The target is a dehydrogenase from Oceanospirillaceae.

Target sequence: MTDFYTYHLNLMKLAYNNLIKQPPFNDPAISADDAEFLEQFEALTKGFEKNETWAYEEGQLILSRLVRAYPHLVHLVARDLFWLFGGDCLHHMADEELERFAELDEARAEAERKGEPFDYLSERTRRFN

Starting minibinder sequence: SELERRVERAEAILIKEFFGVAYQNGLIPSKEIIEEGFDKVKDIVENAKDFDDLIEKLKELVKKILFQ

Structure prediction before any mutation:
């Protein structure tokens, strides 16, 4: 069973690991701005792991910067993270994606109201098939 | 219709904003509280100037419902 928190933390780690393998991040002469982006992304993962409130606001900014500055790398970041951070990130999501993610979050809330376990990974996988 | 599509999209966004604020404050929004938000979405969609204004209005609606 993979809960909501662990599911998204794993996606952040996966995204970071994929990004560092791509230009411009894999260049030994990486610019200060590009290095700063990677540092912010890594810090975001640590803040989210500690359940720090600032991580949600920072995640919005980081993903907006990804879309603006690194558009050909956006596909390396799961759509789930755009949903997670919300705000302006939602502008880039299709109506069907928004509906499926909203239904998934509502199902999670219903299970929690009933005191029932919710295997977020399994439910997410089933609903996005 | 185009209005129905915009309302459904805004309802999904409202759900996201409810859970964002609620979890940050140690809350689980009840079904009734979410439905109270849905009752206001059409008016917000019809009166929002653009997407940024829509998001701001939805965020304010969530805070009003959760904390009043």

All structures and binding outcomes here are computational predictions, and none has been measured.

## Design 1: R9K

What happens when R9K puts lysine in place of arginine in the binder's first helix?

Result: The design is predicted to bind more weakly than the starting sequence, which remains the parent, the best design so far. Binder R9 forms a salt bridge with target D95, lies against L98 and hydrogen bonds to the backbone of L90 and M93. The lysine design cannot be placed reliably, but a likely explanation is that lysine keeps the charge without arginine's broad array of hydrogen bond donors.

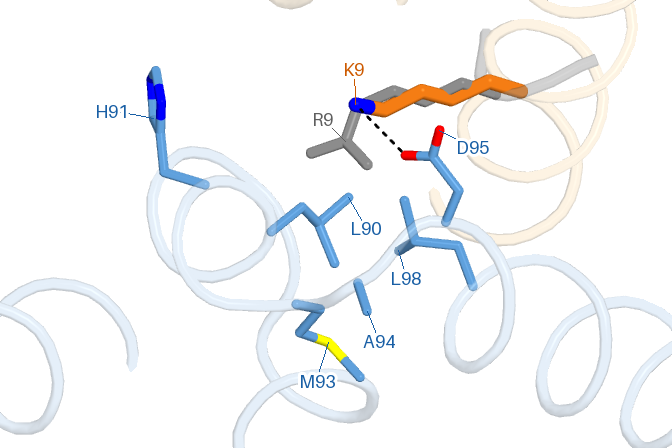
Binder swap R9K, with the old side chain in gray, the new one in orange, and target residues including L90, M93, D95 and L98 in blue. Dashes in these pictures mark polar contacts in a single prediction; the text goes by what most predictions agree on, which may be fewer bonds.

## Design 2: I28K

How does the binder respond to I28K, in the loop after its first helix?

Result: Predicted binding is weaker, so the parent stays. Binder I28 rests against target E112. Lysine could in principle pair with that glutamate, but the new complex is too uncertain to show such a pair. The nonpolar contact made by isoleucine may matter more here than an opposite charge.

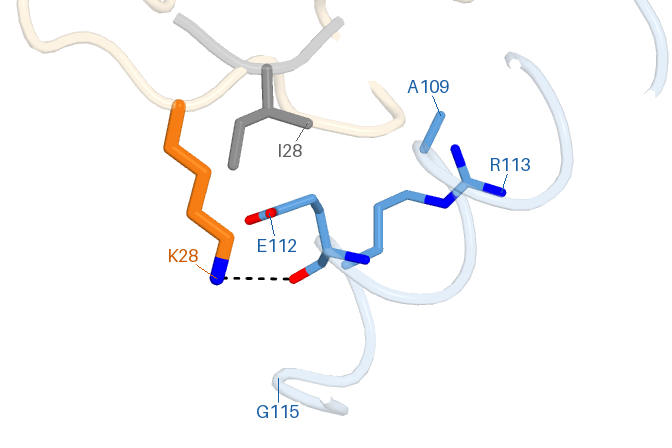
Binder swap I28K near target A109, E112 and R113.

## Design 3: A12G

What does A12G, which removes a methyl group from the binder's first helix, do?

Result: This design is predicted to bind more weakly and is set aside. Binder A12 touches target L98, while the contacts of the glycine design remain uncertain. Glycine has no side chain to offer the leucine and also tends to destabilize helices, so either effect could contribute.

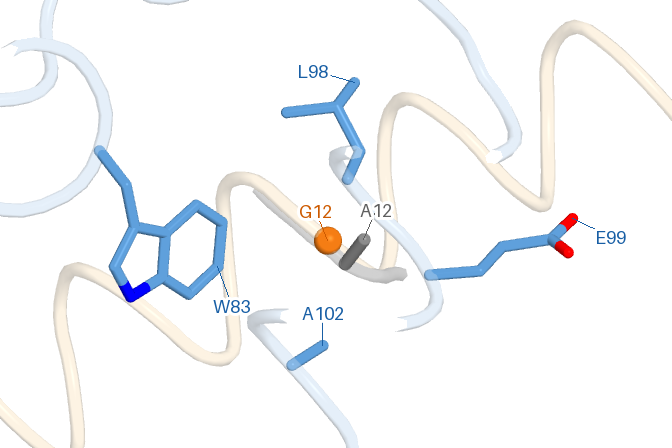
Binder swap A12G laid onto the parent's pose, with target W83, L98, E99 and A102.

## Design 4: K59R

Does K59R, exchanging positive side chains in the binder's third helix, make a difference?

Result: Predicted binding is about the same, and the parent is kept. Lysine and arginine both only graze target Q60, which suggests that this position contributes little. Elsewhere, binder K16 gains a hydrogen bond to the backbone of target W83, without an evident benefit.

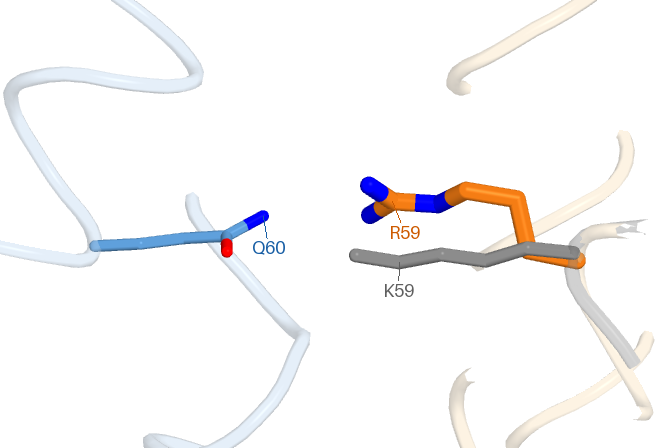
Binder swap K59R beside target Q60.

## Design 5: S30E

What comes of adding a negative charge to the binder's loop with S30E?

Result: The design is predicted to bind about as tightly as the parent and is not carried forward. Binder S30 makes only glancing contact with target R113. Glutamate might form a salt bridge with that arginine, but there is no dependable model of the new complex to confirm one.

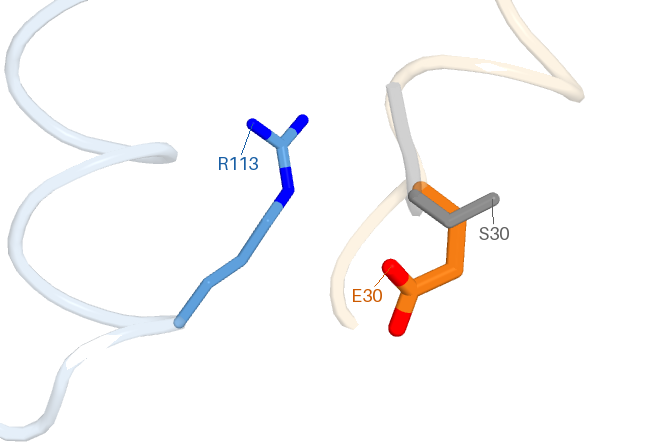
Binder swap S30E beside target R113.

## Design 6: S30D

How does S30D, a shorter acidic side chain at the same binder position, compare with the parent?

Result: Predicted binding is again essentially unchanged, so serine stays. Where binder S30 brushes target R113, the placement of aspartate is unresolved. With neither acid helping, proximity to this arginine appears insufficient, perhaps because charge pairs exposed to water often yield little net gain.

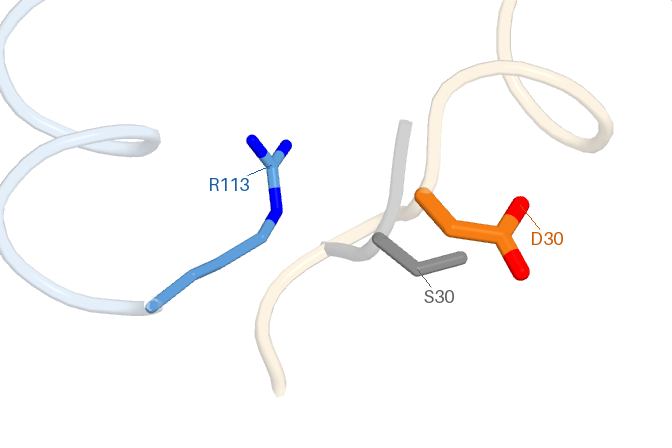
Binder swap S30D beside target R113.

## Design 7: K16L and K31Q

What follows when K16L in the binder's first helix is combined with K31Q in its second?

Result: The design is predicted to bind more weakly, and neither swap is kept. Binder K16 lies among target W83, L84, G86 and L90 and hydrogen bonds to the L84 backbone, whereas binder K31 scarcely reaches target R113. The new contacts cannot be assigned with confidence. A leucine side chain cannot donate that hydrogen bond, making K16L the likelier cause, although the swaps are not tested separately.

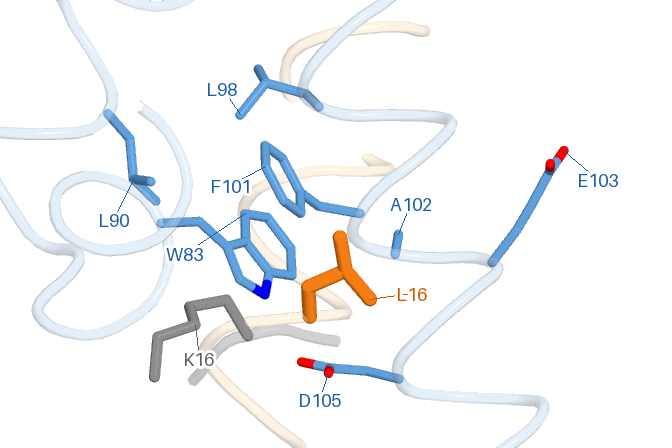
Binder swap K16L laid onto the parent's pose, with target residues including W83, L90, L98 and F101.

## Design 8: A12L

What is the effect of A12L, a larger nonpolar side chain in the binder's first helix?

Result: This design is predicted to bind more tightly and becomes the parent. Binder A12 contacts target L98, and leucine keeps that contact while extending to E99. Covering more of the target helix plausibly explains the gain, and fits the opposite outcome with glycine.

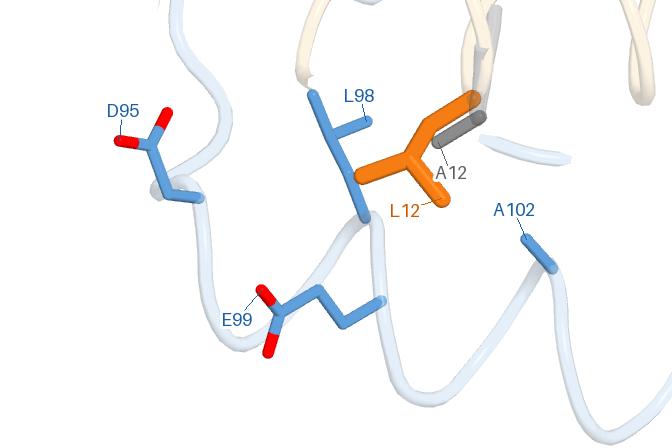
Binder swap A12L with target D95, L98, E99 and A102.

## Design 9: I55V

Does it matter if I55V shortens a side chain in the binder's third helix?

Result: There is no appreciable change in predicted binding, and the parent retains I55. Both isoleucine and valine sit against target G87, so the smaller branched side chain seems sufficient for this contact.

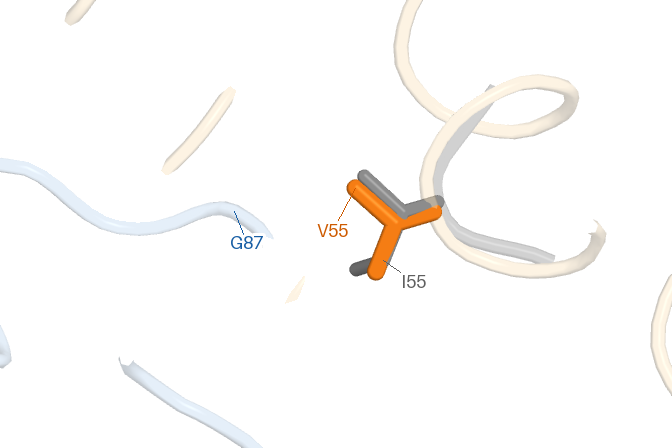
Binder swap I55V beside target G87.

## Design 10: D52T

How does the design fare when D52T removes a charge from the binder's third helix?

Result: Tighter binding is predicted, and D52T joins A12L in the parent. Binder D52 places a negative charge close to target D88, while neutral threonine only skims that residue. Relief of repulsion is a reasonable explanation. Other contacts shift too and may contribute: binder K16 gains a hydrogen bond to the backbone of target W83, and binder Y23 recovers contacts seen in the starting design, lying against target R108 and hydrogen bonding to E112.

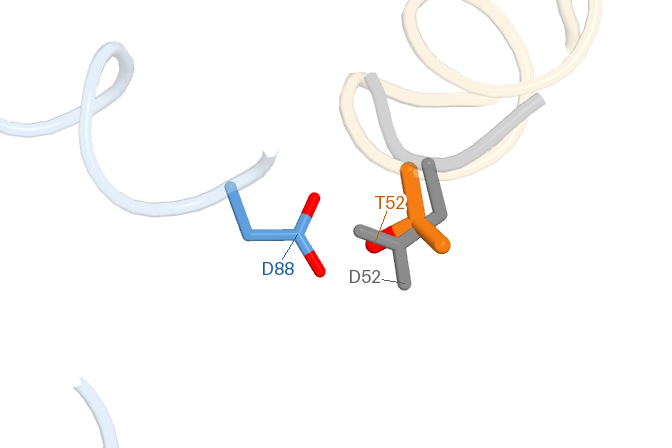
Binder swap D52T beside target D88.

## Design 11: E17L and F19Q

What do E17L and F19Q do together in the binder's first helix?

Result: The design is predicted to bind far more weakly, so the parent stands. Binder E17 hydrogen bonds to the backbone of target G87, and binder F19 lies across target D105, E106 and A109. No trustworthy arrangement emerges for the new complex. Leucine gives up a polar group and glutamine gives up a broad aromatic surface, so either swap or both could be responsible.

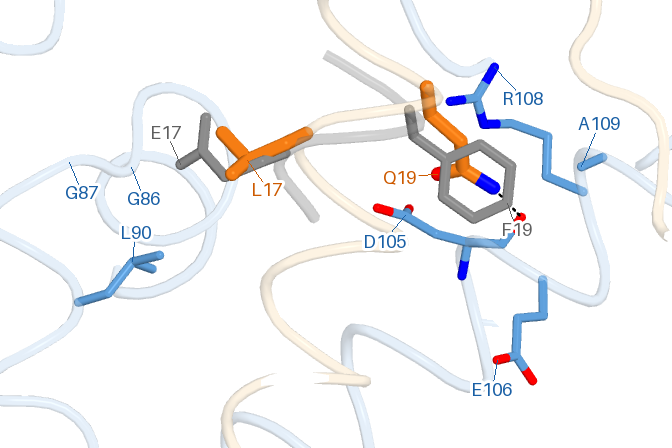
Binder swaps E17L and F19Q, with target residues including G87, D105, E106 and A109.

## Design 12: L12N and F19Y

How does pairing L12N with F19Y in the binder's first helix turn out?

Result: The pair is predicted to bind more tightly, giving a new parent with N12, Y19 and T52. Binder N12 keeps leucine's contacts with target L98 and E99 and adds A102. Binder Y19 preserves the ring's contacts with target D105, E106 and A109 and adds a hydrogen bond to R113, something tyrosine's hydroxyl makes possible.

Elsewhere, binder R5 settles against target D95 and binder I13 reaches target L98, while binder Q24 loses touch with target Y56. Both swapped positions gain contacts, and the benefit cannot be assigned to either alone.

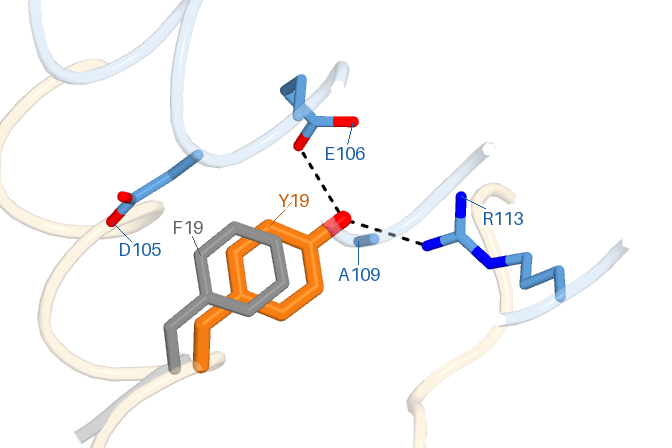
Binder swap F19Y with target D105, E106, A109 and R113.

## Design 13: D43E

What happens when D43E lengthens an acidic side chain in the binder's second helix?

Result: Predicted binding stays level, and the swap is not adopted. Neither aspartate nor glutamate makes a lasting contact with the target, consistent with a conservative swap away from the interface.

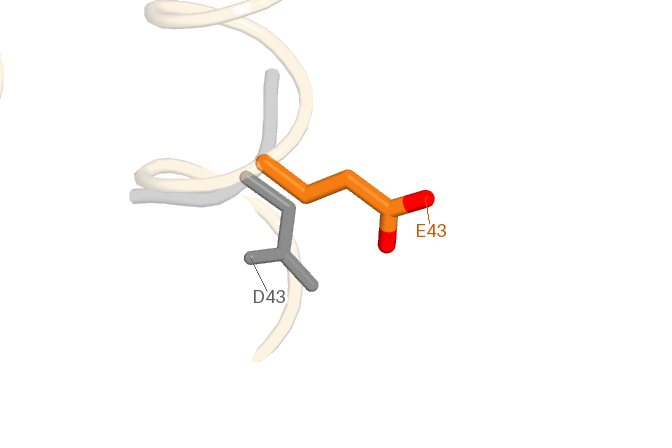
Binder swap D43E, with no target residue close enough to be drawn.

## Design 14: T52D and L66F

What is the combined effect of T52D and L66F in the binder's third helix?

Result: Much weaker binding is predicted, and both swaps are dropped. Binder T52 lightly contacts target D88, and restoring aspartate brings like charges together again. Binder position 66 has no consistent target contact as leucine or phenylalanine, while binder N12 loses its contact with target E99. Renewed repulsion fits the outcome of D52T alone, though an effect of L66F on the binder's own fold cannot be excluded.

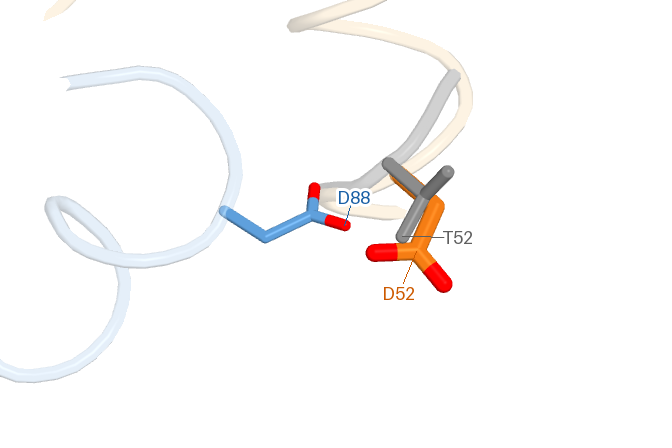
Binder swap T52D beside target D88.

## Design 15: R9K

How does R9K behave in a binder that now carries N12, Y19 and T52?

Result: It is predicted to bind more weakly, so arginine stays. Binder K9 keeps the salt bridge with target D95 and the contact with L98, but loses arginine's hydrogen bonds to the backbone of L90, H91 and M93. This supports the idea that the position needs more than positive charge.

Binder R5 also loses its close fit against target D95, and binder K16 its hydrogen bond to the target's W83 backbone. Renewed contact between binder Q24 and target Y56 evidently does not compensate.

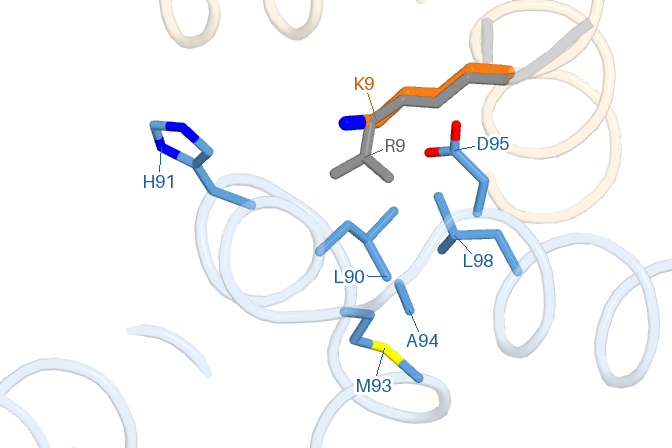
Binder swap R9K, with target residues including L90, H91, M93, D95 and L98.

## Design 16: N12M

What does N12M, a longer and less polar side chain in the binder's first helix, bring?

Result: The design is predicted to bind more weakly, and the parent keeps N12. Methionine touches the same target residues as asparagine, L98, E99 and A102, so these contacts do not explain the difference. Binder I13 loses contact with target L98 and binder I28 with target R113, while binder Q24 regains target Y56. The longer side chain may shift how the binder sits.

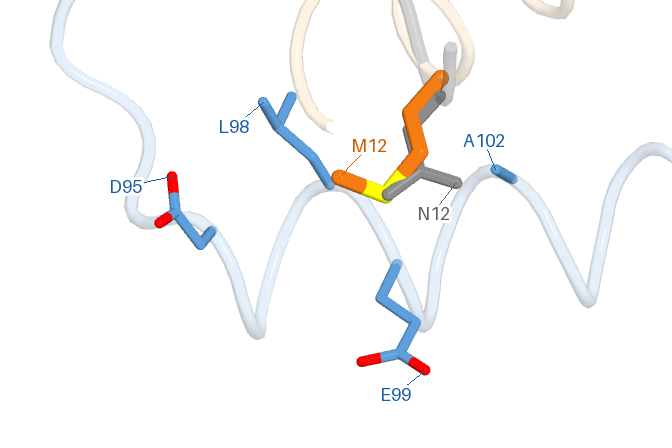
Binder swap N12M with target D95, L98, E99 and A102.

## Design 17: Y23E

What happens when Y23E trades an aromatic ring for an acid in the binder's first helix?

Result: Predicted binding is far weaker, and the parent is unchanged. Binder Y23 leans against target R108 and E112, while the glutamate design has no reliable placement. Although glutamate could attract the arginine, it removes the ring's contact surface and may be repelled by target E112.

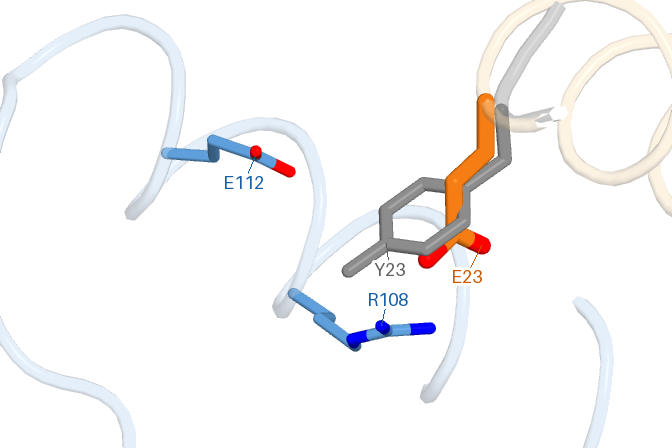
Binder swap Y23E laid onto the parent's pose, with target R108 and E112.

## Design 18: I13F

How does I13F, introducing an aromatic ring into the binder's first helix, affect the design?

Result: It is predicted to bind far more weakly, so isoleucine is retained. Binder I13 nestles against target L90 and L98, but phenylalanine only brushes them despite being larger. Binder R9 loses its hydrogen bond to the target's L90 backbone, and binder R5 and N12 lose their close fit against target D95 and E99, respectively. The rigid ring probably fits poorly and disturbs its neighbors.

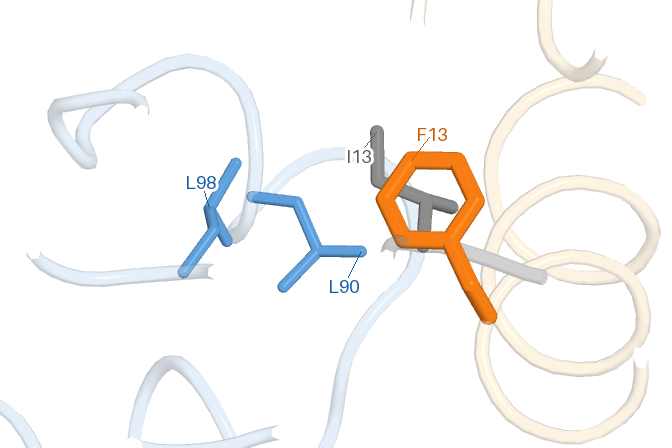
Binder swap I13F with target L90 and L98.

## The final design

Design 12 is the best overall. It differs from the starting binder by A12N, F19Y and D52T, is predicted to bind far more tightly, and has a confidently modelled interface.

Final sequence: SELERRVERAENILIKEFYGVAYQNGLIPSKEIIEEGFDKVKDIVENAKDFTDLIEKLKELVKKILFQ

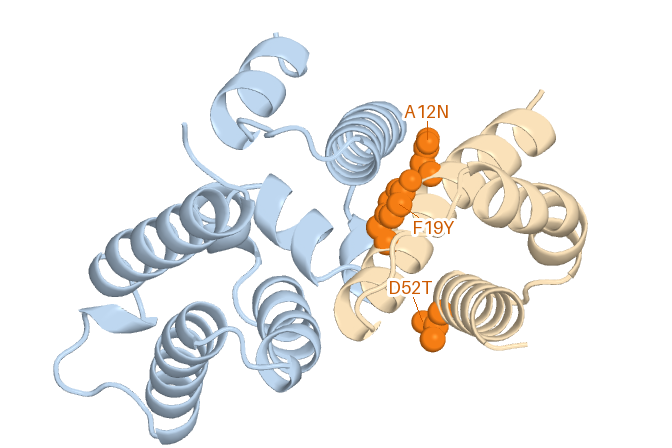
The whole final complex, with the target in pale blue, the binder in pale orange and the side chains that differ from the start as orange spheres.

## What does this target want from a binder?

The predictions favor an interface carried mainly by the binder's first helix. Arginine at binder position 9 pairs with target D95 and reaches backbone groups that lysine misses. Isoleucine at binder position 13 fits target L90 and L98 far better than phenylalanine. Binder K16 hydrogen bonds to the backbone of target W83 and L84 and appears worth keeping, though it is changed only in a paired swap.

At binder position 12, facing target L98, E99 and A102, fit seems to matter more than nonpolar character alone. Leucine is favored over alanine and alanine over glycine, while asparagine is favored over methionine when Y19 is present. Farther along, the predictions favor aromatic rings: binder Y19 across target D105, E106 and A109 with a hydrogen bond to R113, and binder Y23 against target R108 and E112. The evidence at position 19 comes only from paired swaps.

Around this helix, the modelled interface draws support from binder I28 against target E112 and R113, binder F51 against target D88, L90 and H91, and a neutral residue such as threonine at binder position 52. The predictions argue against an acid at binder position 52 or 23, lysine at 9 or 28, glycine or methionine at 12, and a bulky ring at 13.